User: How can a binder complement a surface where exposed hydrophobic side chains lie among arginines and lysines? The target is bacterial holo-[acyl-carrier-protein] synthase.

Target: MAIHCGIDIIEVDRIRKAIEKRGNSFKNKVFTENEISYCESKNASRYQSFAARFAAKEAASKALGTGFGGKISLKDIEIVNDSSNKPHLVLKGNAKELYDGMNAKSISVSLSHCKEYAIAQVIIETEER

Starting 63-residue minibinder: MTFEERIERVVRMMVAIGNGSLESYLKEVKEALKGLSPEEQEEQLRDHEEDVDFLYEELIRRR

Predicted structure:
């Protein structure tokens, strides 16, 4: 059994400023329609929700062992909340192909934030390296 | 840089960030600019440039 971990932290203010200045142009480059709809519904924690998902995409790319830069797209990694409001990762496209090639047993995400920072951790459990 | 060269740069940076094709992103950007005034086109292109510069810095250069 092997564990592949990725973690990322980002200043909420960096994401907030990008969204406030460039709106849908920025949001549509990074986030899926489902993610935008969810985050926009959060009102007071709206920007923290966006920032946490940005961090989660980075964390997932690190756990997959590739990072961004021609292999996977930001939208290939989608954060979806279940009916209990627990976040889960949905992998698509090249991210899903990489994940399937690892013979992974599971992928888990955890999100957290405060006023200034959002952090995400992704753990992938595989049979072996 | 000409307006067209700026579009091409934005598209190349989008490809560097994601796994889409140059042709696909180029078509998407050009369709988004279609029918806009020159002033609106400049503003839209500037927004795209800021977005890709931010994303490239955060996702590629920071590593």
């Amino acid at each position: 059994m092997a564990i592949h971990c990725g973690i990322d932290i980002i200043e909420v203010d960096r994401i907030r400023k990008a969204i406030e200045k460039r709106g849908n142009s920025f949001k549509n480059k990074v986030f899926t329609e489902n993610e935008i709809s969810y985050c926009e519904s959060k009102n007071a924690s709206r920007y923290q929700s966006f920032a946490a998902r940005f961090a989660a995409k980075e964390a997932a790319s690190k756990a997959l062992g590739t990072g961004f830069g021609g292999k996977i797209s930001l939208k290939d990694i989608e954060i979806v909340n279940d009916s209990s409001n627990k976040p889960h990762l949905v992998l698509k496209g090249n991210a899903k192909e990489l994940y399937d090639g690892m013979n992974a047993k599971s992928i888990s995400v955890s999100l957290s934030h405060c006023k200034e920072y959002a952090i995400a951790q992704v753990i992938i459990e595989t049979e072996e390296r | 840089m000409t307006f067209e060269e700026r579009i091409e740069r934005v598209v190349r940076m989008m490809v560097a960030i994601g796994n889409g094709s140059l042709e696909s992103y180029l078509k998407e950007v050009k369709e988004a600019l279609k029918g806009l005034s020159p002033e609106e086109q400049e503003e839209q292109l500037r927004d795209h440039e800021e977005d890709v510069d931010f994303l490239y810095e955060e996702l590629i250069r920071r590593r």

Expert: It has to cover nonpolar surface while leaving nearby charges with partners or access to water. All structures and binding effects discussed here are computed, not measured.

User: What does the binder swap p.Arg63Lys do?

Expert: Predicted affinity stays about level, so the start remains the current lead. The terminal arginine forms a salt bridge with target Glu58 and a hydrogen bond with target Ser61. Lysine only grazes that glutamate, suggesting these links add little overall.

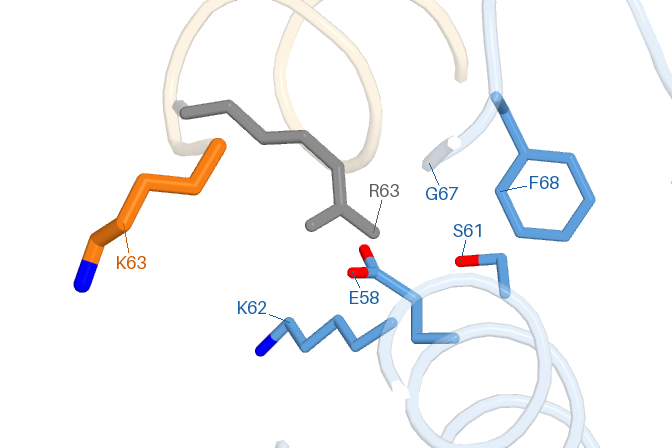
The p.Arg63Lys swap, old side chain gray and new orange, with target Glu58, Ser61 and Lys62 in blue. Throughout, dashed lines are the polar contacts of just the one model drawn; the text goes by what most predictions agree on, which may be fewer bonds.

User: And p.Asp51Gln, in the third helix?

Expert: It is predicted to impair binding severely. Aspartate pairs with target Arg22 and Lys29 and hydrogen-bonds to target Ser25 and the Phe26 backbone. Glutamine is neutral and longer, but its contacts are unknown because the variant cannot be placed reliably.

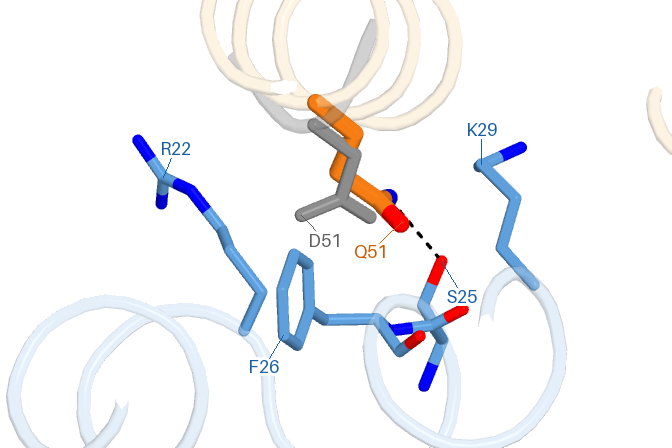
The p.Asp51Gln swap with target Arg22, Ser25, Phe26 and Lys29.

User: What about p.Glu58Asn, further along that helix?

Expert: Predicted affinity decreases. Binder Glu58 forms a salt bridge with target Arg14 and rests against target Phe54. The new arrangement is uncertain, but a shorter, neutral asparagine cannot supply that charge pair.

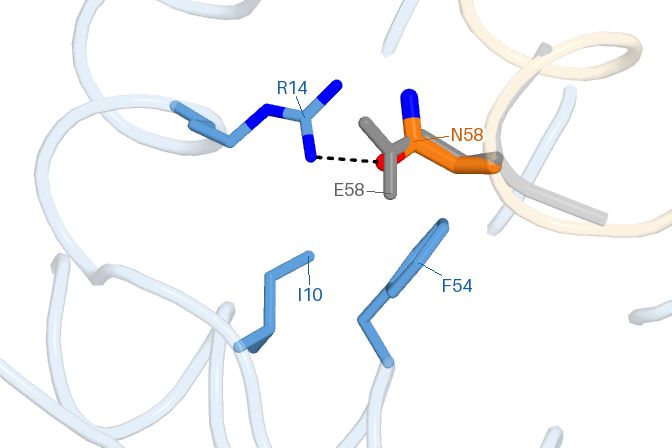
The p.Glu58Asn swap beside target Ile10, Arg14 and Phe54.

User: How does p.Asp51His fare?

Expert: It ranks far lower, with no dependable placement. A bulky, mostly neutral ring may fit poorly into aspartate's niche between target Arg22 and Lys29.

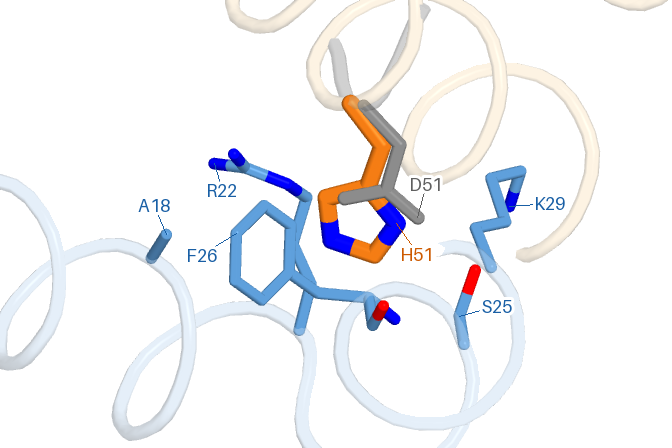
The p.Asp51His variant overlaid on the earlier pose, with target Arg22, Ser25, Phe26 and Lys29.

User: And p.Asp51Pro?

Expert: It ranks about the same, leaving the current lead in place. Proline loses aspartate's polar bonds but still nestles against the same target residues. Among other shifts, binder Glu43 and Asp47 gain salt bridges to target Arg22, possibly compensating. Taken with glutamine and histidine, this suggests compactness matters more here than charge.

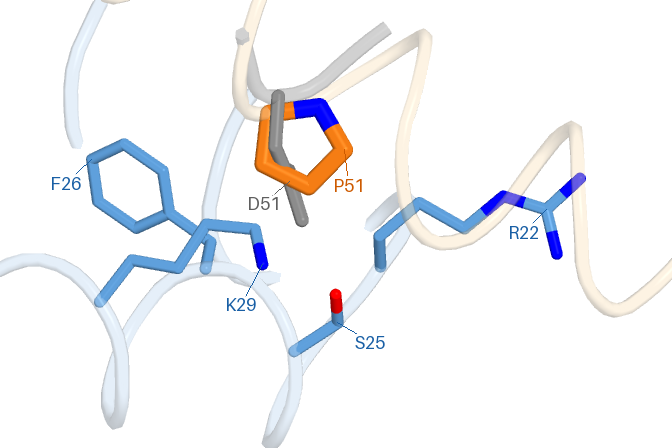
The p.Asp51Pro swap amid target Arg22, Ser25, Phe26 and Lys29.

User: What happens with p.Asn19Phe, in the loop after the first helix?

Expert: This is expected to be a much weaker binder. Asparagine lies against target Ile72. Phenylalanine might be too large for that spot, though no trustworthy model of the complex confirms this.

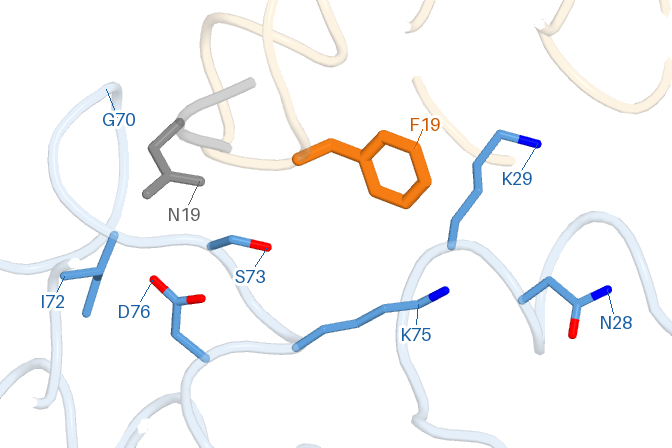
The p.Asn19Phe variant overlaid on the earlier pose, with target Ile72, Ser73 and Asp76.

User: What about p.Asp47Lys, in the third helix?

Expert: This step is predicted to improve binding and becomes the current lead. Both side chains lean on target Arg22, so the contacts do not explain the gain, and simple charge matching would suggest the opposite.

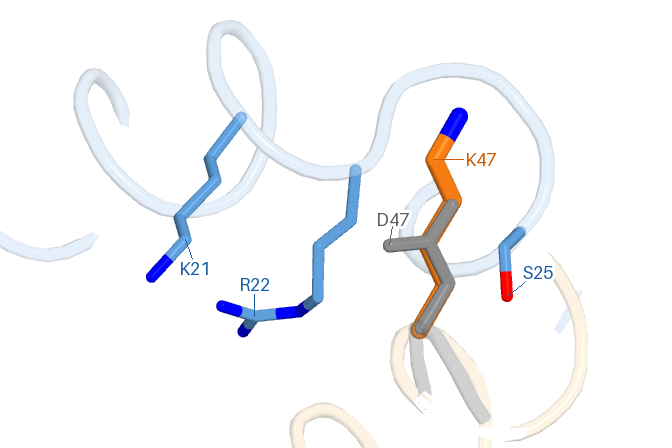
The p.Asp47Lys swap near target Lys21, Arg22 and Ser25.

User: With Lys47 kept, what does p.Gly18Phe do in the first helix?

Expert: Predicted affinity decreases sharply. Glycine skims the target loop around Gly70, Ile72 and Ser73. An aromatic ring may crowd that approach, although the variant's position is unresolved.

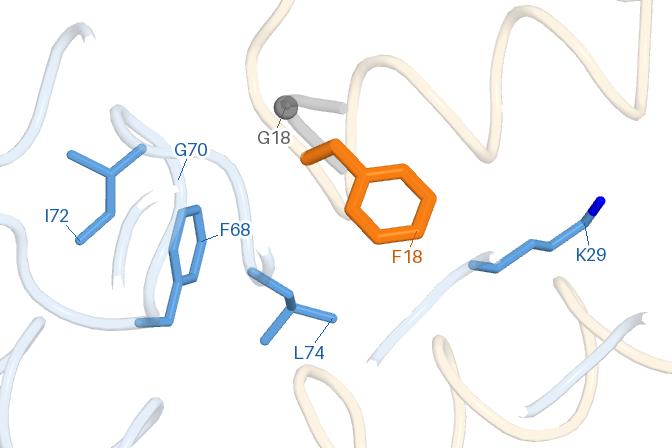
The p.Gly18Phe swap with target Phe68, Gly70, Ile72 and Leu74.

User: And p.Ala16Lys, in the same helix?

Expert: It ranks higher, so Lys16 joins Lys47 in the current lead. Alanine's backbone hydrogen bond to target Gly70 gives way to glancing contact with target Gly69 and Gly70, while binder Asn19 gains a hydrogen bond to target Asp76. The benefit may therefore be indirect, through a repositioned loop.

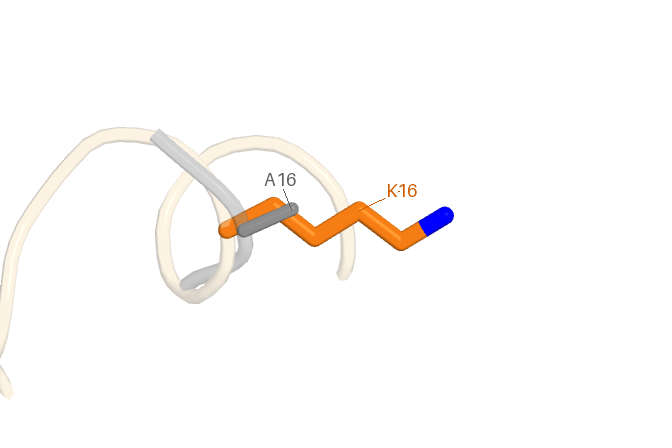
The p.Ala16Lys swap, with no target residue near enough to draw.

User: How about p.Leu59Val, in the third helix?

Expert: It is predicted to impair binding greatly. Leucine reaches target Phe54, Glu58, Phe68 and Leu74, a largely nonpolar patch. The valine complex is uncertain, but a shorter side chain probably underfills that space, and valine also favors helices less.

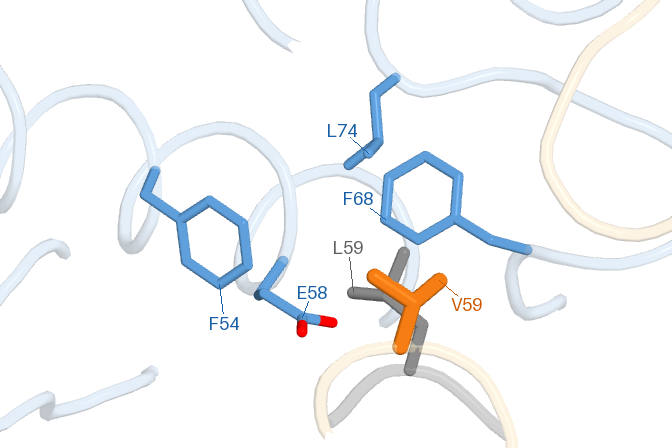
The p.Leu59Val swap facing target Phe54, Glu58, Phe68 and Leu74.

User: And p.Leu55Phe, one helical turn earlier?

Expert: That step ranks far lower. Leucine fits among target Lys29, Val30, Phe54 and Leu74. Phenylalanine is also hydrophobic yet yields no reliable arrangement, suggesting that size and shape matter here.

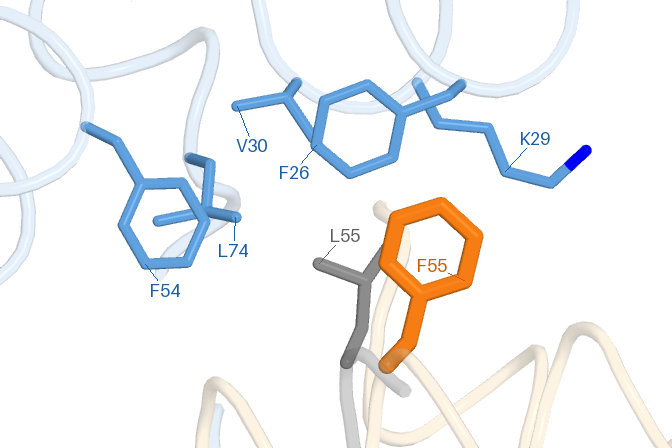
The p.Leu55Phe swap among target Lys29, Val30, Phe54 and Leu74.

User: What does p.Gly18Asn do?

Expert: Predicted affinity increases, and Asn18 is carried forward. Where glycine only brushes the loop, asparagine settles against target Ser73 and Leu74 and hydrogen-bonds to the latter's backbone. That plausibly outweighs losing the bond between binder Asn19 and target Asp76.

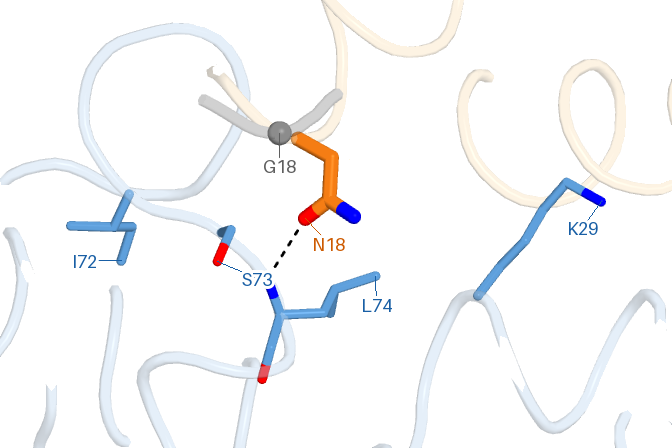
The p.Gly18Asn swap beside target Ile72, Ser73 and Leu74.

User: How does p.Lys47Leu compare?

Expert: A much weaker binder is expected. Leucine touches target Arg22 as lysine does, and binder Asp51 and Leu55 even add packing against target Arg22 and Phe26, respectively. These contacts leave the drop unexplained; perhaps a nonpolar group suits this charged edge poorly.

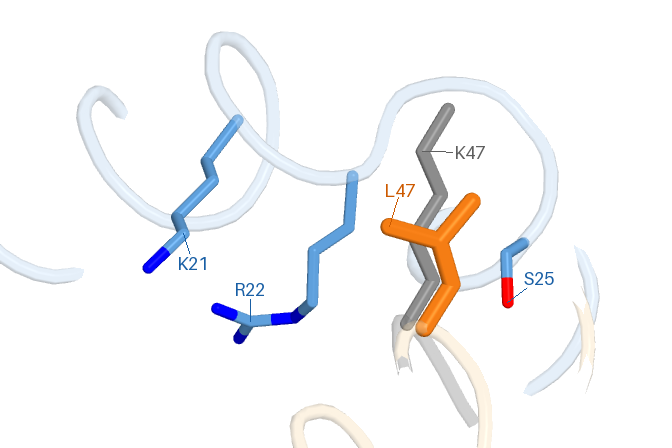
The p.Lys47Leu swap near target Lys21, Arg22 and Ser25.

User: And the reversal, p.Lys47Asp?

Expert: It ranks lower, so Lys47 stays. Contact with target Arg22 persists, and binder Leu55 picks up target Phe26. The preference for lysine thus holds with Lys16 and Asn18 present, still without an evident structural cause.

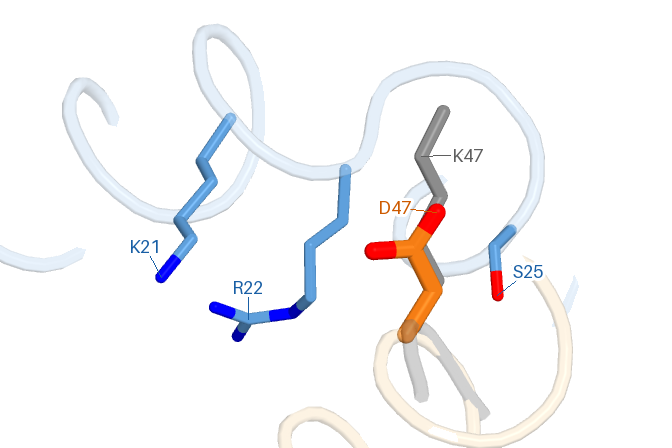
The p.Lys47Asp swap with target Lys21, Arg22 and Ser25.

User: What about p.Asn18Leu?

Expert: Predicted affinity decreases steeply, and the binding geometry is unclear. Leucine is close to asparagine in size, but its side chain cannot hydrogen-bond to the target Leu74 backbone, pointing to a role for the amide.

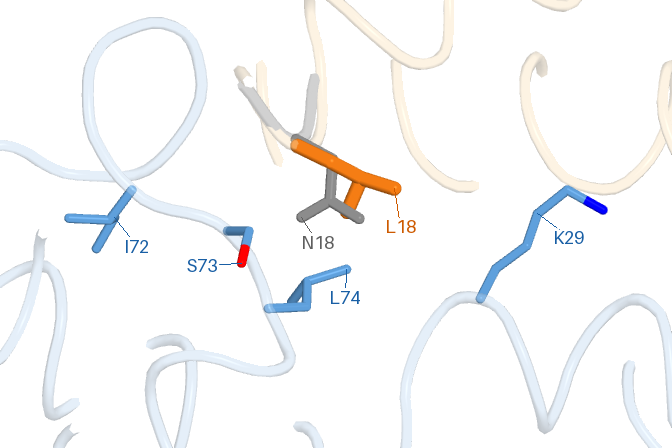
The p.Asn18Leu variant overlaid on the earlier pose, with target Ile72, Ser73 and Leu74.

User: And p.Asn18Tyr?

Expert: It is predicted to impair binding heavily, with no convincing placement. Tyrosine's hydroxyl sits beyond a large ring, probably unable to mimic asparagine's bond to target Leu74. Like phenylalanine and leucine, it brings nonpolar bulk that this position seems not to accommodate.

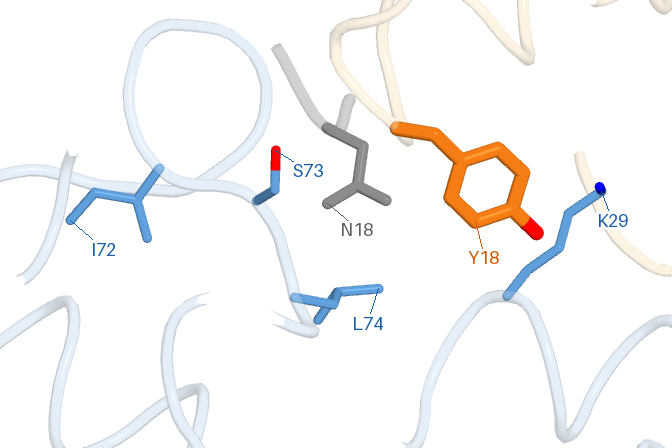
The p.Asn18Tyr swap beside target Ile72, Ser73 and Leu74.

User: What does p.Arg63Met do?

Expert: The ranking hardly moves, and the current lead keeps arginine. Methionine rests on target Gly67, giving up the salt bridge to target Glu58 but also removing a positive charge near target Lys62. Binder Asn19 gains hydrogen bonding to target Ser73, while binder Asn18 loses packing against target Leu74. These changes may cancel.

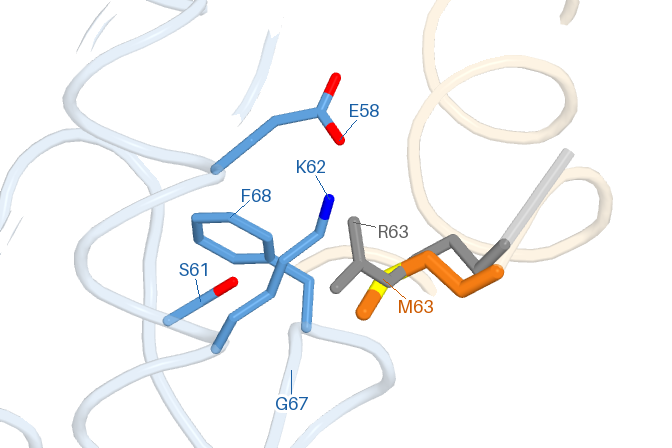
The p.Arg63Met swap with target Glu58, Lys62 and Gly67.

User: Which design ranks highest overall?

Expert: The one combining p.Asp47Lys, p.Ala16Lys and p.Gly18Asn. It ranks far above the start, and its interface is predicted with confidence.

Its sequence: MTFEERIERVVRMMVKINNGSLESYLKEVKEALKGLSPEEQEEQLRKHEEDVDFLYEELIRRR

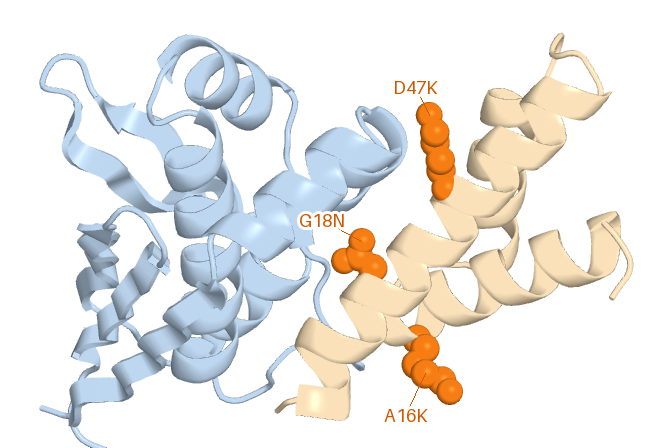
The whole final complex, target pale blue and binder pale orange, with side chains that differ from the start as orange spheres.

User: What does this target want from a binder?

Expert: The predictions favor a helix that lays binder Phe54, Leu55 and Leu59 across the nonpolar patch formed by target Phe26, Val30, Phe54, Phe68 and Leu74. Around it, binder Glu58 pairs with target Arg14, while binder His48, Glu50 and Asp51 engage the region of target Arg22 and Lys29. Binder position 51 appears to need a compact residue, either aspartate or proline.

They also favor binder Asn18 bonding to the target Leu74 backbone, a modestly sized Asn19 beside it, and lysines at binder positions 16 and 47, for less clear reasons. Position 63 tolerates arginine, lysine or methionine.

On the binder, the predictions argue against nonpolar bulk at 18 or 19, leucine or aspartate at 47, glutamine or histidine at 51, asparagine at 58, and either enlarging Leu55 or shortening Leu59.